# Fitting a minibinder to Immunity protein 7

A tryptophan on one of the target's helices marked this site on Immunity protein 7 from Lentzea, alongside a stretch of aliphatic side chains bordered by charged ones. The binder was a 78-residue, three-helix minibinder.

Target sequence: MPEQPSPHRQKHRQMQWSIGVLGDFVWMNLPEARPFLAERIAAEVEEAIDHDRELQPIQPMDTARDVLWYPLIQPALDAEPMDEEWVTRLLRIVREAWELEPPPWEDTRYGLRVYVLENLDVPDYLPIVERLDPALHAVIRNVIGS

Starting binder: MSEEEKKAEKAKKVIYQLLDRYFQGRPGGKNPEDLSEEELEEIIEFLKSLKEDVSPLVAKQIDALIKGFENKKEEKKK

Folding the sequences together gives this model.
Amino acid sequence: MPEQPSPHRQKHRQMQWSIGVLGDFVWMNLPEARPFLAERIAAEVEEAIDHDRELQPIQPMDTARDVLWYPLIQPALDAEPMDEEWVTRLLRIVREAWELEPPPWEDTRYGLRVYVLENLDVPDYLPIVERLDPALHAVIRNVIGS
Amino acid sequence: MSEEEKKAEKAKKVIYQLLDRYFQGRPGGKNPEDLSEEELEEIIEFLKSLKEDVSPLVAKQIDALIKGFENKKEEKKK
């Protein structure tokens, strides 16, 4: 009879990715994101309790959309006057997150592409990215198929 | 067991599962007895943030955990 992996062993194999590699990176490196990330985690906690199921990872797309873009990056870019140090810091976080090495089931780059890079690739924002983070600007140009 | 008691027990299990998944996999992923003061502060801050967005029943379970970690942090200040 084939040996079945124990549920405990399978759970441990995924443990460091429970928030997701992107979520963990954001929590550790961007304290301003913590309230928004905690809100997403709280929602998952409540869902797991209400449905009597195990916790599921926070998907990279949800982190990129609901933690990074809407509460932080877009408002920073739209601010008048724009806080260039704050925007520069946010762009650096995105660029560093792009280089994360997640497990195969967590597509961090797809989440960042859809909800951050594509949103930056517009006339109002792309020149700002080029000026403040030329390396990230190059990533956008290469990935989105200009 | 009442439905409220069942939900509280489930909440406790889910929160321990959360802590096990998120903090055991980080540098120093360890027994609570082996956590540094800095790691304990991180867990406490995470739990405080989480408490703001959950139901009162879940918040009560989180408060108990925060108190336990704060006591452990005080023991490490010797």

Every structure here, and every gain, loss or tie, was computed rather than measured. A script chose each step's replacements and applied them to the best design so far, called the reference. Residues belong to the binder unless marked as the target's.

## Step 1

Computationally, the binder carrying p.Val14Leu + p.Val58Ala bound less well than the reference. Val14, on helix 1, had nestled among target Val45, Ala48, Ile49 and Leu55, while Val58 met target Ile49 from helix 3. The variant could not be placed reliably. Leucine may have crowded the patch, or alanine left a gap.

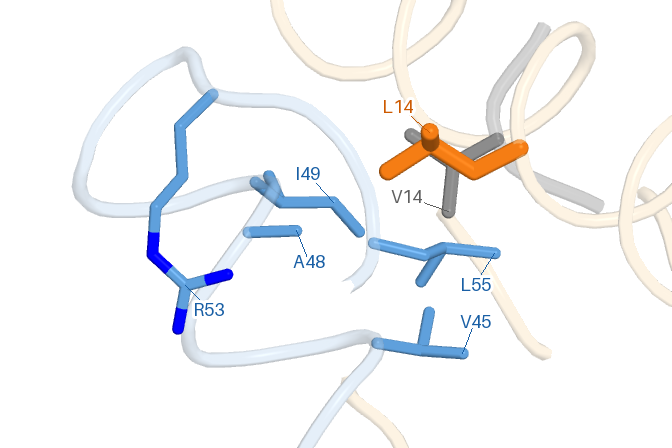
The p.Val14Leu replacement, with the old side chain gray, the new one orange, and target residues including Val45, Ile49 and Leu55 blue. Only one of the repeated predictions is pictured each time, with dashes for its possible hydrogen bonds; only those that persist from model to model count as bonds in the text.

## Step 2

With p.Leu50Glu + p.Asp53Gly present, the predicted hold loosened sharply. On helix 2, Leu50 had covered target Ile41 and Ala42, and Asp53 had rested against target Glu39 despite their like charges. No dependable pose emerged, plausibly because burying a carboxylate is costly and glycine destabilizes helices.

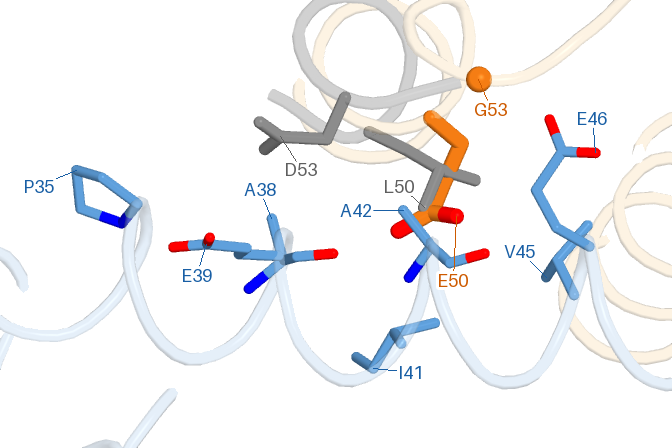
Overlaid on the earlier pose, p.Leu50Glu + p.Asp53Gly beside target Glu39, Ile41 and Ala42.

## Step 3

The pair p.Lys7Pro + p.Lys10Leu gave a far worse predicted binder. Lys7 had touched target Ile49 and formed a salt bridge with target Asp50, while Lys10 lay against target Asp52. The variant's placement was uncertain. Proline may have disrupted helix 1, and both replacements removed positive charge facing an acidic edge.

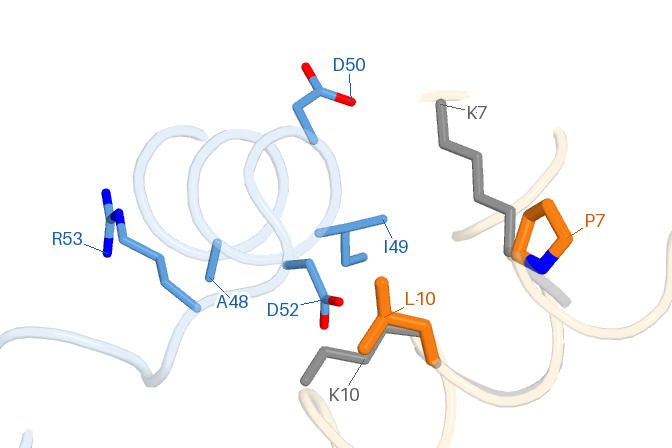
The p.Lys7Pro + p.Lys10Leu pair with target Ile49, Asp50 and Asp52.

## Step 4

In the model, the binder carrying p.Asp20Leu + p.Phe46Trp bound far less favorably than the reference. Asp20 had no lasting contact, whereas Phe46, on helix 2, had fitted against target Trp27 and Ile41. The larger indole may not have fitted, but without a trustworthy pose that remained a guess.

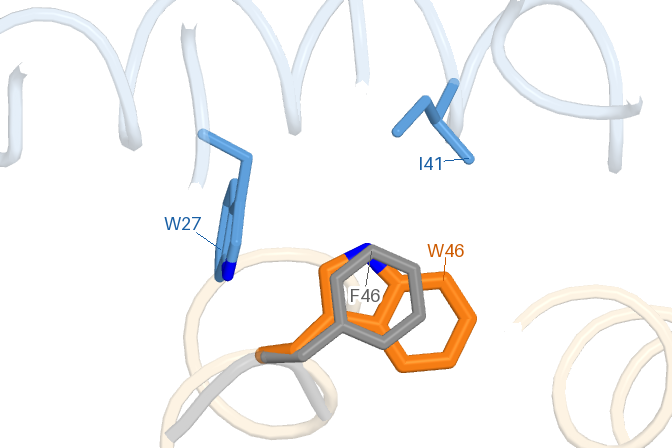
Superimposed on the earlier pose, p.Phe46Trp with target Trp27 and Ile41.

## Step 5

Once p.Glu42Asn + p.Leu50Met was present, the predicted hold tightened greatly. On helix 2, Glu42 had grazed target Met28, and Asn42 also brushed target Trp27 and Arg34. Met50 kept leucine's contact with target Ala42 but not Ile41.

The binder shifted, bringing Glu45 against target Trp27 and letting Lys10 hydrogen-bond to the backbone of target Arg53, while Val58 left target Ile49. Flexible methionine may have allowed better seating, though neither replacement was tested alone. Both were carried forward.

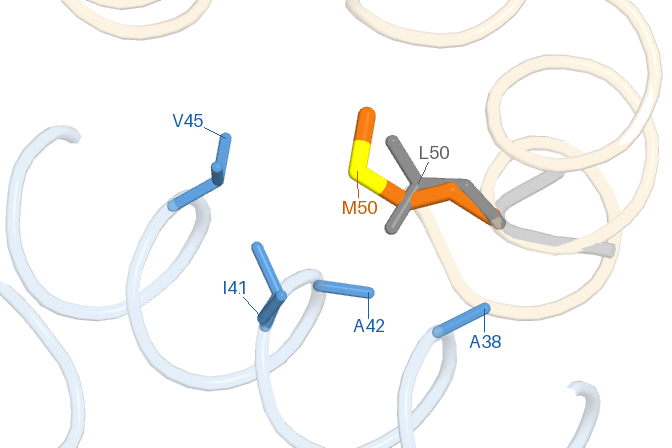
The p.Leu50Met replacement among target Ala38, Ile41, Ala42 and Val45.

## Step 6

The pair p.Arg21Ile + p.Tyr22Pro made a worse predicted binder. Both original helix 1 residues had hydrogen-bonded through their backbones to target Ser18, and Arg21 also to the backbone of target Leu55. In the shifted pose, Ile21 leaned on target Trp17 and Ser18, but Pro22 lost tyrosine's packing against target Ile19 and only skimmed target Asp24. Proline, lacking an amide hydrogen, seemed the likelier culprit.

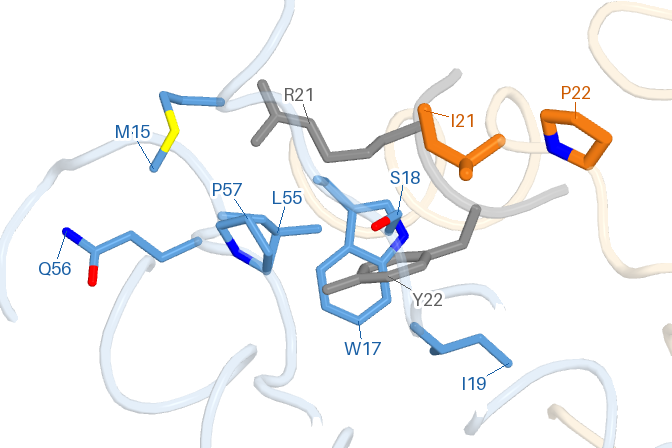
The p.Arg21Ile + p.Tyr22Pro pair near target Trp17, Ser18, Ile19 and Leu55.

## Step 7

Computationally, the binder carrying p.Tyr22Glu + p.Asp53Phe bound comparably to the reference. Glu22 gave up target Ile19 but hydrogen-bonded to the backbone of target Ser18. Phe53 removed the like-charge pairing with target Glu39 and spread onto target Pro35 and Ala38. However, the binder moved, pulling Val14 and Gln17 off target Leu55. Gains and losses perhaps cancelled, and neither replacement was kept.

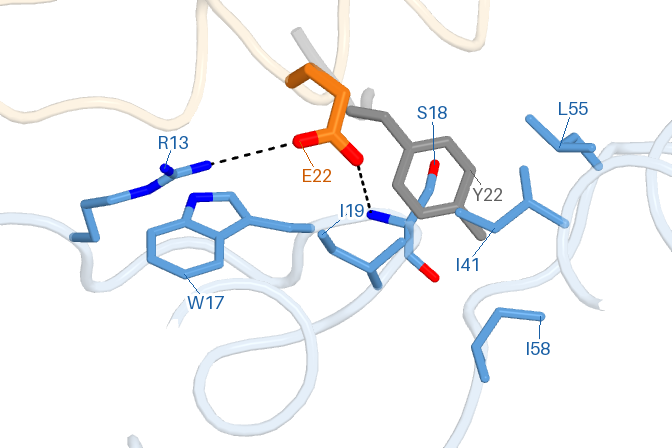
The p.Tyr22Glu replacement beside target Ser18, Ile19 and Ile41.

## Step 8

With p.Tyr22Leu + p.Gln24Tyr in place, the modelled hold slackened severely. Leu22 still touched target Ile19 but lost the hydrogen bond to target Ser18, and loop position 24 had no stable partner before or after. The pose shifted, separating Glu45 from target Trp27 and Arg34, so some of the cost may have arisen away from the replacements.

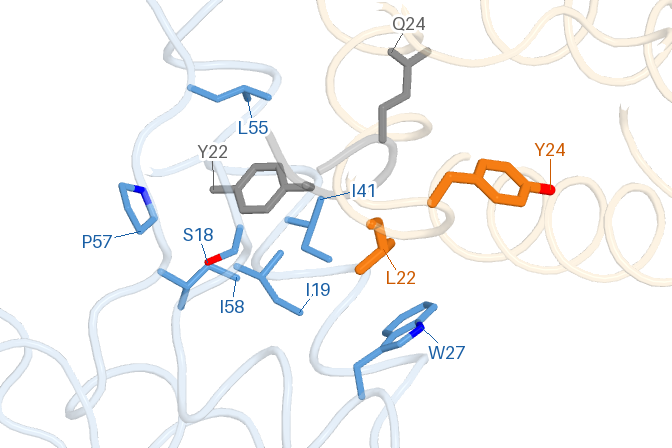
The p.Tyr22Leu + p.Gln24Tyr pair with target Ser18, Ile19 and Trp27.

## Step 9

The combination p.Lys10Arg + p.Met50Phe yielded a much poorer predicted binder. Arg10 preserved the salt bridge to target Asp52, hydrogen-bonding to the target backbone at Ile49 instead of Arg53. Phe50 reached target Ile41 and Val45 as well as Ala42, yet the binder moved and Glu45 left target Trp27. The rigid ring may have wedged helix 2 out of position.

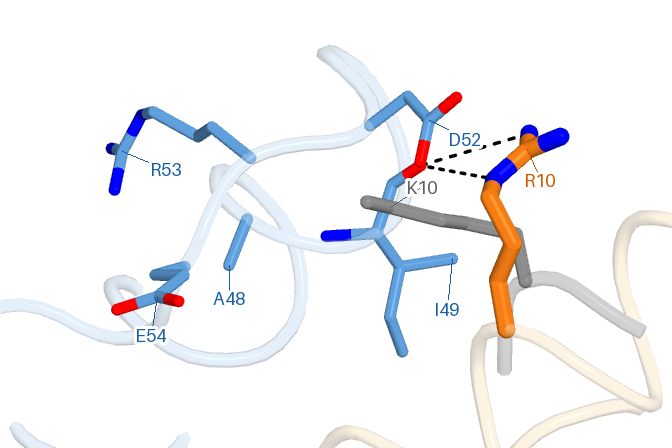
The p.Lys10Arg replacement near target Ile49, Asp52 and Arg53.

## Step 10

As computed, the binder carrying p.Glu45Tyr + p.Ser55His bound far more weakly than the reference. Glu45 had lain against target Trp27 and paired with target Arg34, while loop residue Ser55 held target Glu46 through backbone and side-chain hydrogen bonds. No convincing pose remained, suggesting that the bulkier rings spoiled at least one polar anchor.

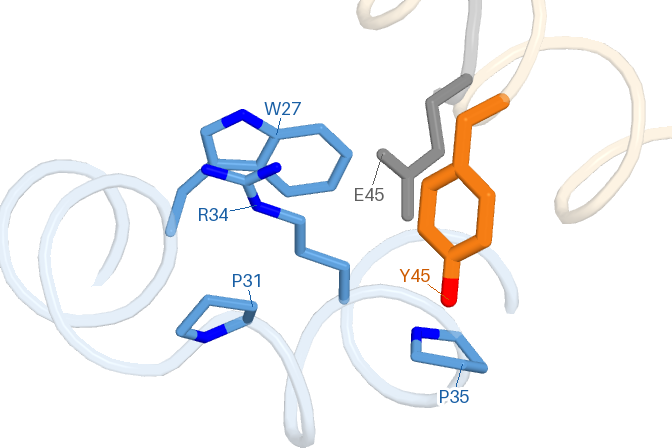
The p.Glu45Tyr replacement beside target Trp27 and Arg34.

## Step 11

With p.Lys10Arg + p.Ser49Leu present, the predicted hold tightened. Ser49, on helix 2, had hardly reached the target, whereas Leu49 settled against target Trp27, Arg34 and Pro35. Arg10 made the same contacts as in step 9, which pointed to Phe50 as that step's problem. Leucine's nonpolar coverage plausibly helped here, although arginine may have contributed. Both entered the reference.

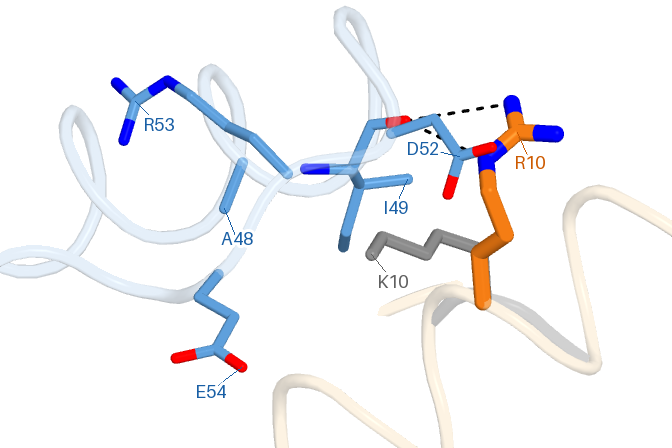
The p.Lys10Arg replacement with target Ala48, Ile49 and Asp52.

## Step 12

The pair p.Arg26Lys + p.Pro27Ser brought no real change in predicted binding. In the loop after helix 1, Arg26 had brushed target Arg13, Gln14 and Met15, and Pro27 had rested on target His12. Neither successor held a contact, suggesting that these were dispensable or offset by new ones, such as Phe23 against target Trp17. The reference stood.

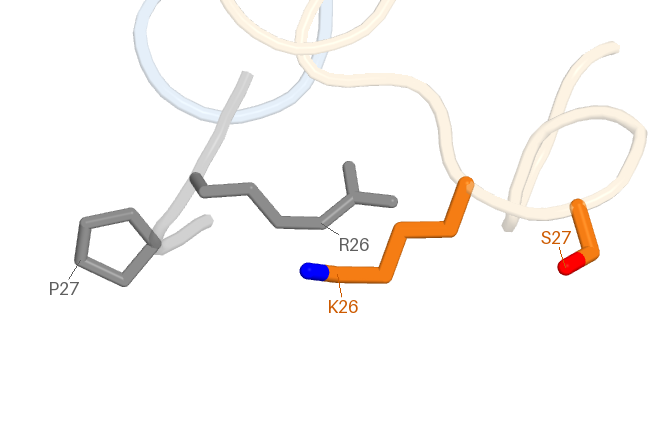
The p.Arg26Lys + p.Pro27Ser pair, with the old binder overlaid on the new pose and no target residue near enough to draw.

## Step 13

Computationally, the binder carrying p.Leu19Gln + p.Lys30Glu bound about as well as the reference. Neither position 19 on helix 1 nor loop position 30 engaged the target steadily, before or after, which probably explained the tolerance. Neither replacement was retained.

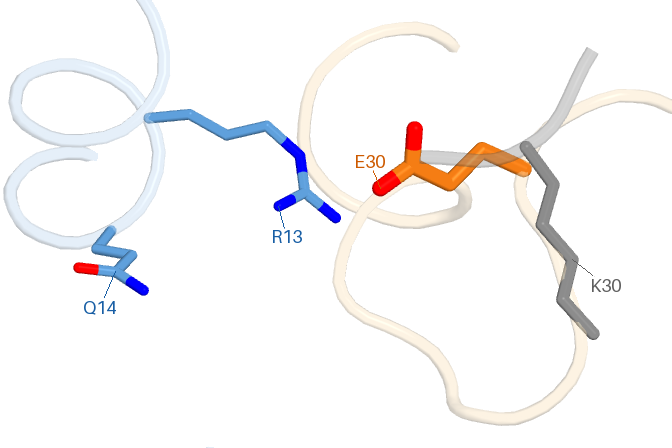
The p.Lys30Glu replacement with target Arg13 and Gln14.

## Step 14

Once p.Arg21Ile + p.Phe23Val was in place, the computed hold strengthened. Arg21 had by now lain along target Met15 and Trp17, forming a salt bridge with target Glu54. Ile21 traded these for nonpolar contact with target Leu55 and Pro57. In the loop, Phe23 had lacked a steady partner, and Val23 only grazed target Gln16 and Trp17.

Elsewhere, Tyr22 gained a backbone-to-backbone hydrogen bond with target Ser18, Leu35 met target Gln16, and Ile43 met target Trp17. A closer fit to this target loop may explain the gain. Both replacements were carried forward.

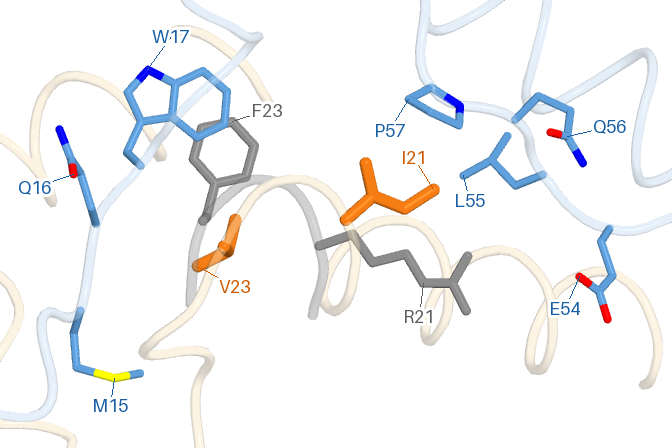
The p.Arg21Ile + p.Phe23Val pair among target Trp17, Glu54, Leu55 and Pro57.

## Step 15

The combination p.Leu35Lys + p.Lys73Leu left predicted binding essentially unchanged. Loop residue Leu35 had pressed against target Met15 and Gln16, which lysine merely skimmed, and position 73 on helix 3 stayed unengaged. New Met50 contacts with target Ala38 and Ile41 may have compensated. The pair was not kept.

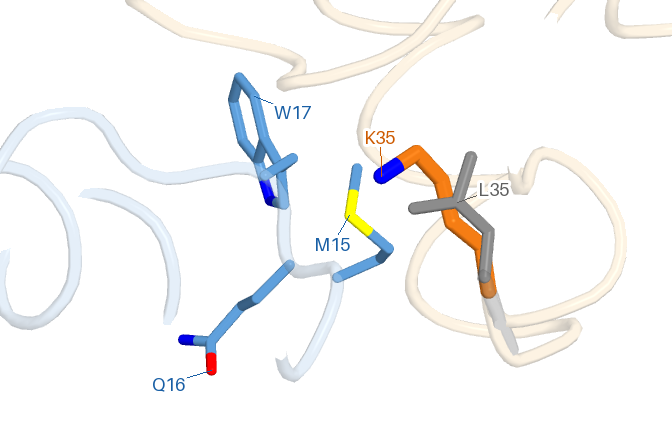
The p.Leu35Lys replacement beside target Met15, Gln16 and Trp17.

## Step 16

In the model, the binder carrying p.Lys7Arg + p.Ser36Thr bound much like the reference. Arg7 retained lysine's contacts with target Ile49 and Asp50 and added a salt bridge to target Glu46. Loop position 36 went from no steady contact to brushing target Arg13. Exposed salt bridges often add little because water competes for both charges, which may have applied here. The reference stayed.

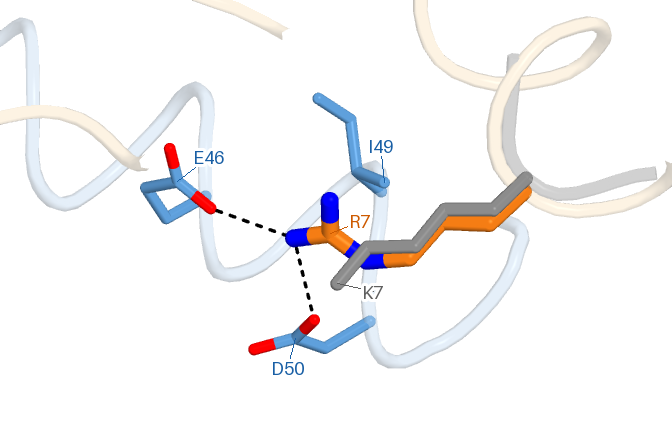
The p.Lys7Arg replacement with target Glu46, Ile49 and Asp50.

## Step 17

With p.Ile43Val + p.Met50Phe present, the predicted hold loosened drastically. On helix 2, the shorter Val43 lost target Trp17, while Phe50 added target Ile41 to methionine's contacts with target Ala42 and Val45. As in step 9, phenylalanine touched more of the target in a poorer design. That suggested excess bulk, though it was never tested alone.

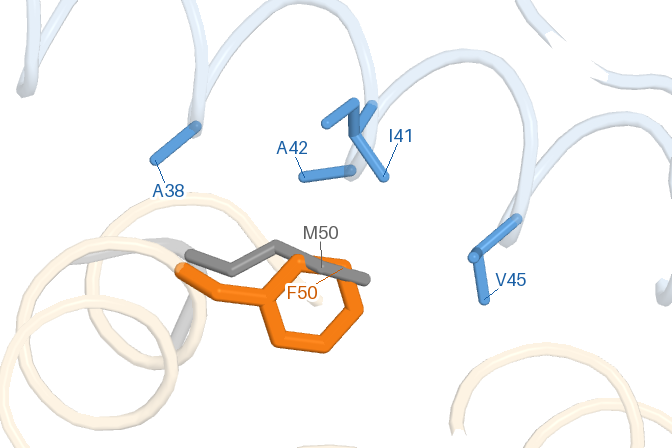
The p.Met50Phe replacement among target Ala38, Ile41, Ala42 and Val45.

## What the target wants

The best design came from step 14 and was predicted to bind far better than the start. It carried p.Lys10Arg + p.Arg21Ile + p.Phe23Val + p.Glu42Asn + p.Ser49Leu + p.Leu50Met.

Final binder: MSEEEKKAERAKKVIYQLLDIYVQGRPGGKNPEDLSEEELENIIEFLKLMKEDVSPLVAKQIDALIKGFENKKEEKKK

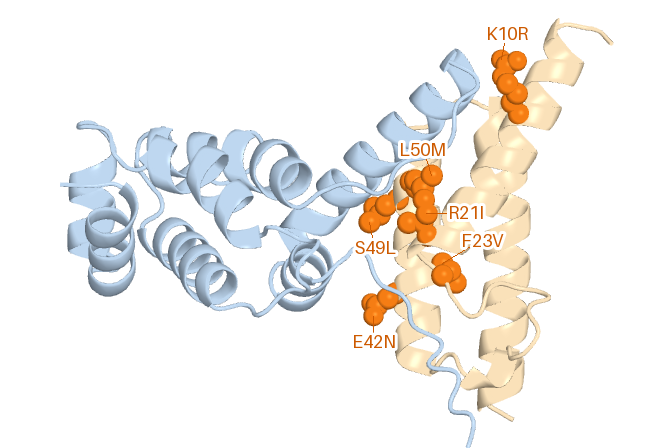
The final complex, with the target pale blue, the binder pale orange, and side chains differing from the start as orange spheres.

The predictions favored a closely fitted nonpolar center: Val14 against target Val45, Ile49 and Leu55, Ile21 against target Leu55 and Pro57, and flexible Met50 over target Ala42. Around target Trp17 and Trp27, they favored aromatic Phe46, aliphatic Ile43 and Leu49, and neutral, polar Asn42.

At the rim, the preferred designs kept positive side chains at 7 and 10 near target Asp50 and Asp52, acidic Glu45 opposite target Arg34, and small Ser55 bonded to target Glu46. Tyr22 paired its backbone with target Ser18.

Because replacements came in pairs, the individual warnings remained inferences: avoid extra bulk at 14 and 46, a charge or aromatic ring at 50, proline in helix 1, and large rings in place of the polar anchors at 45 and 55.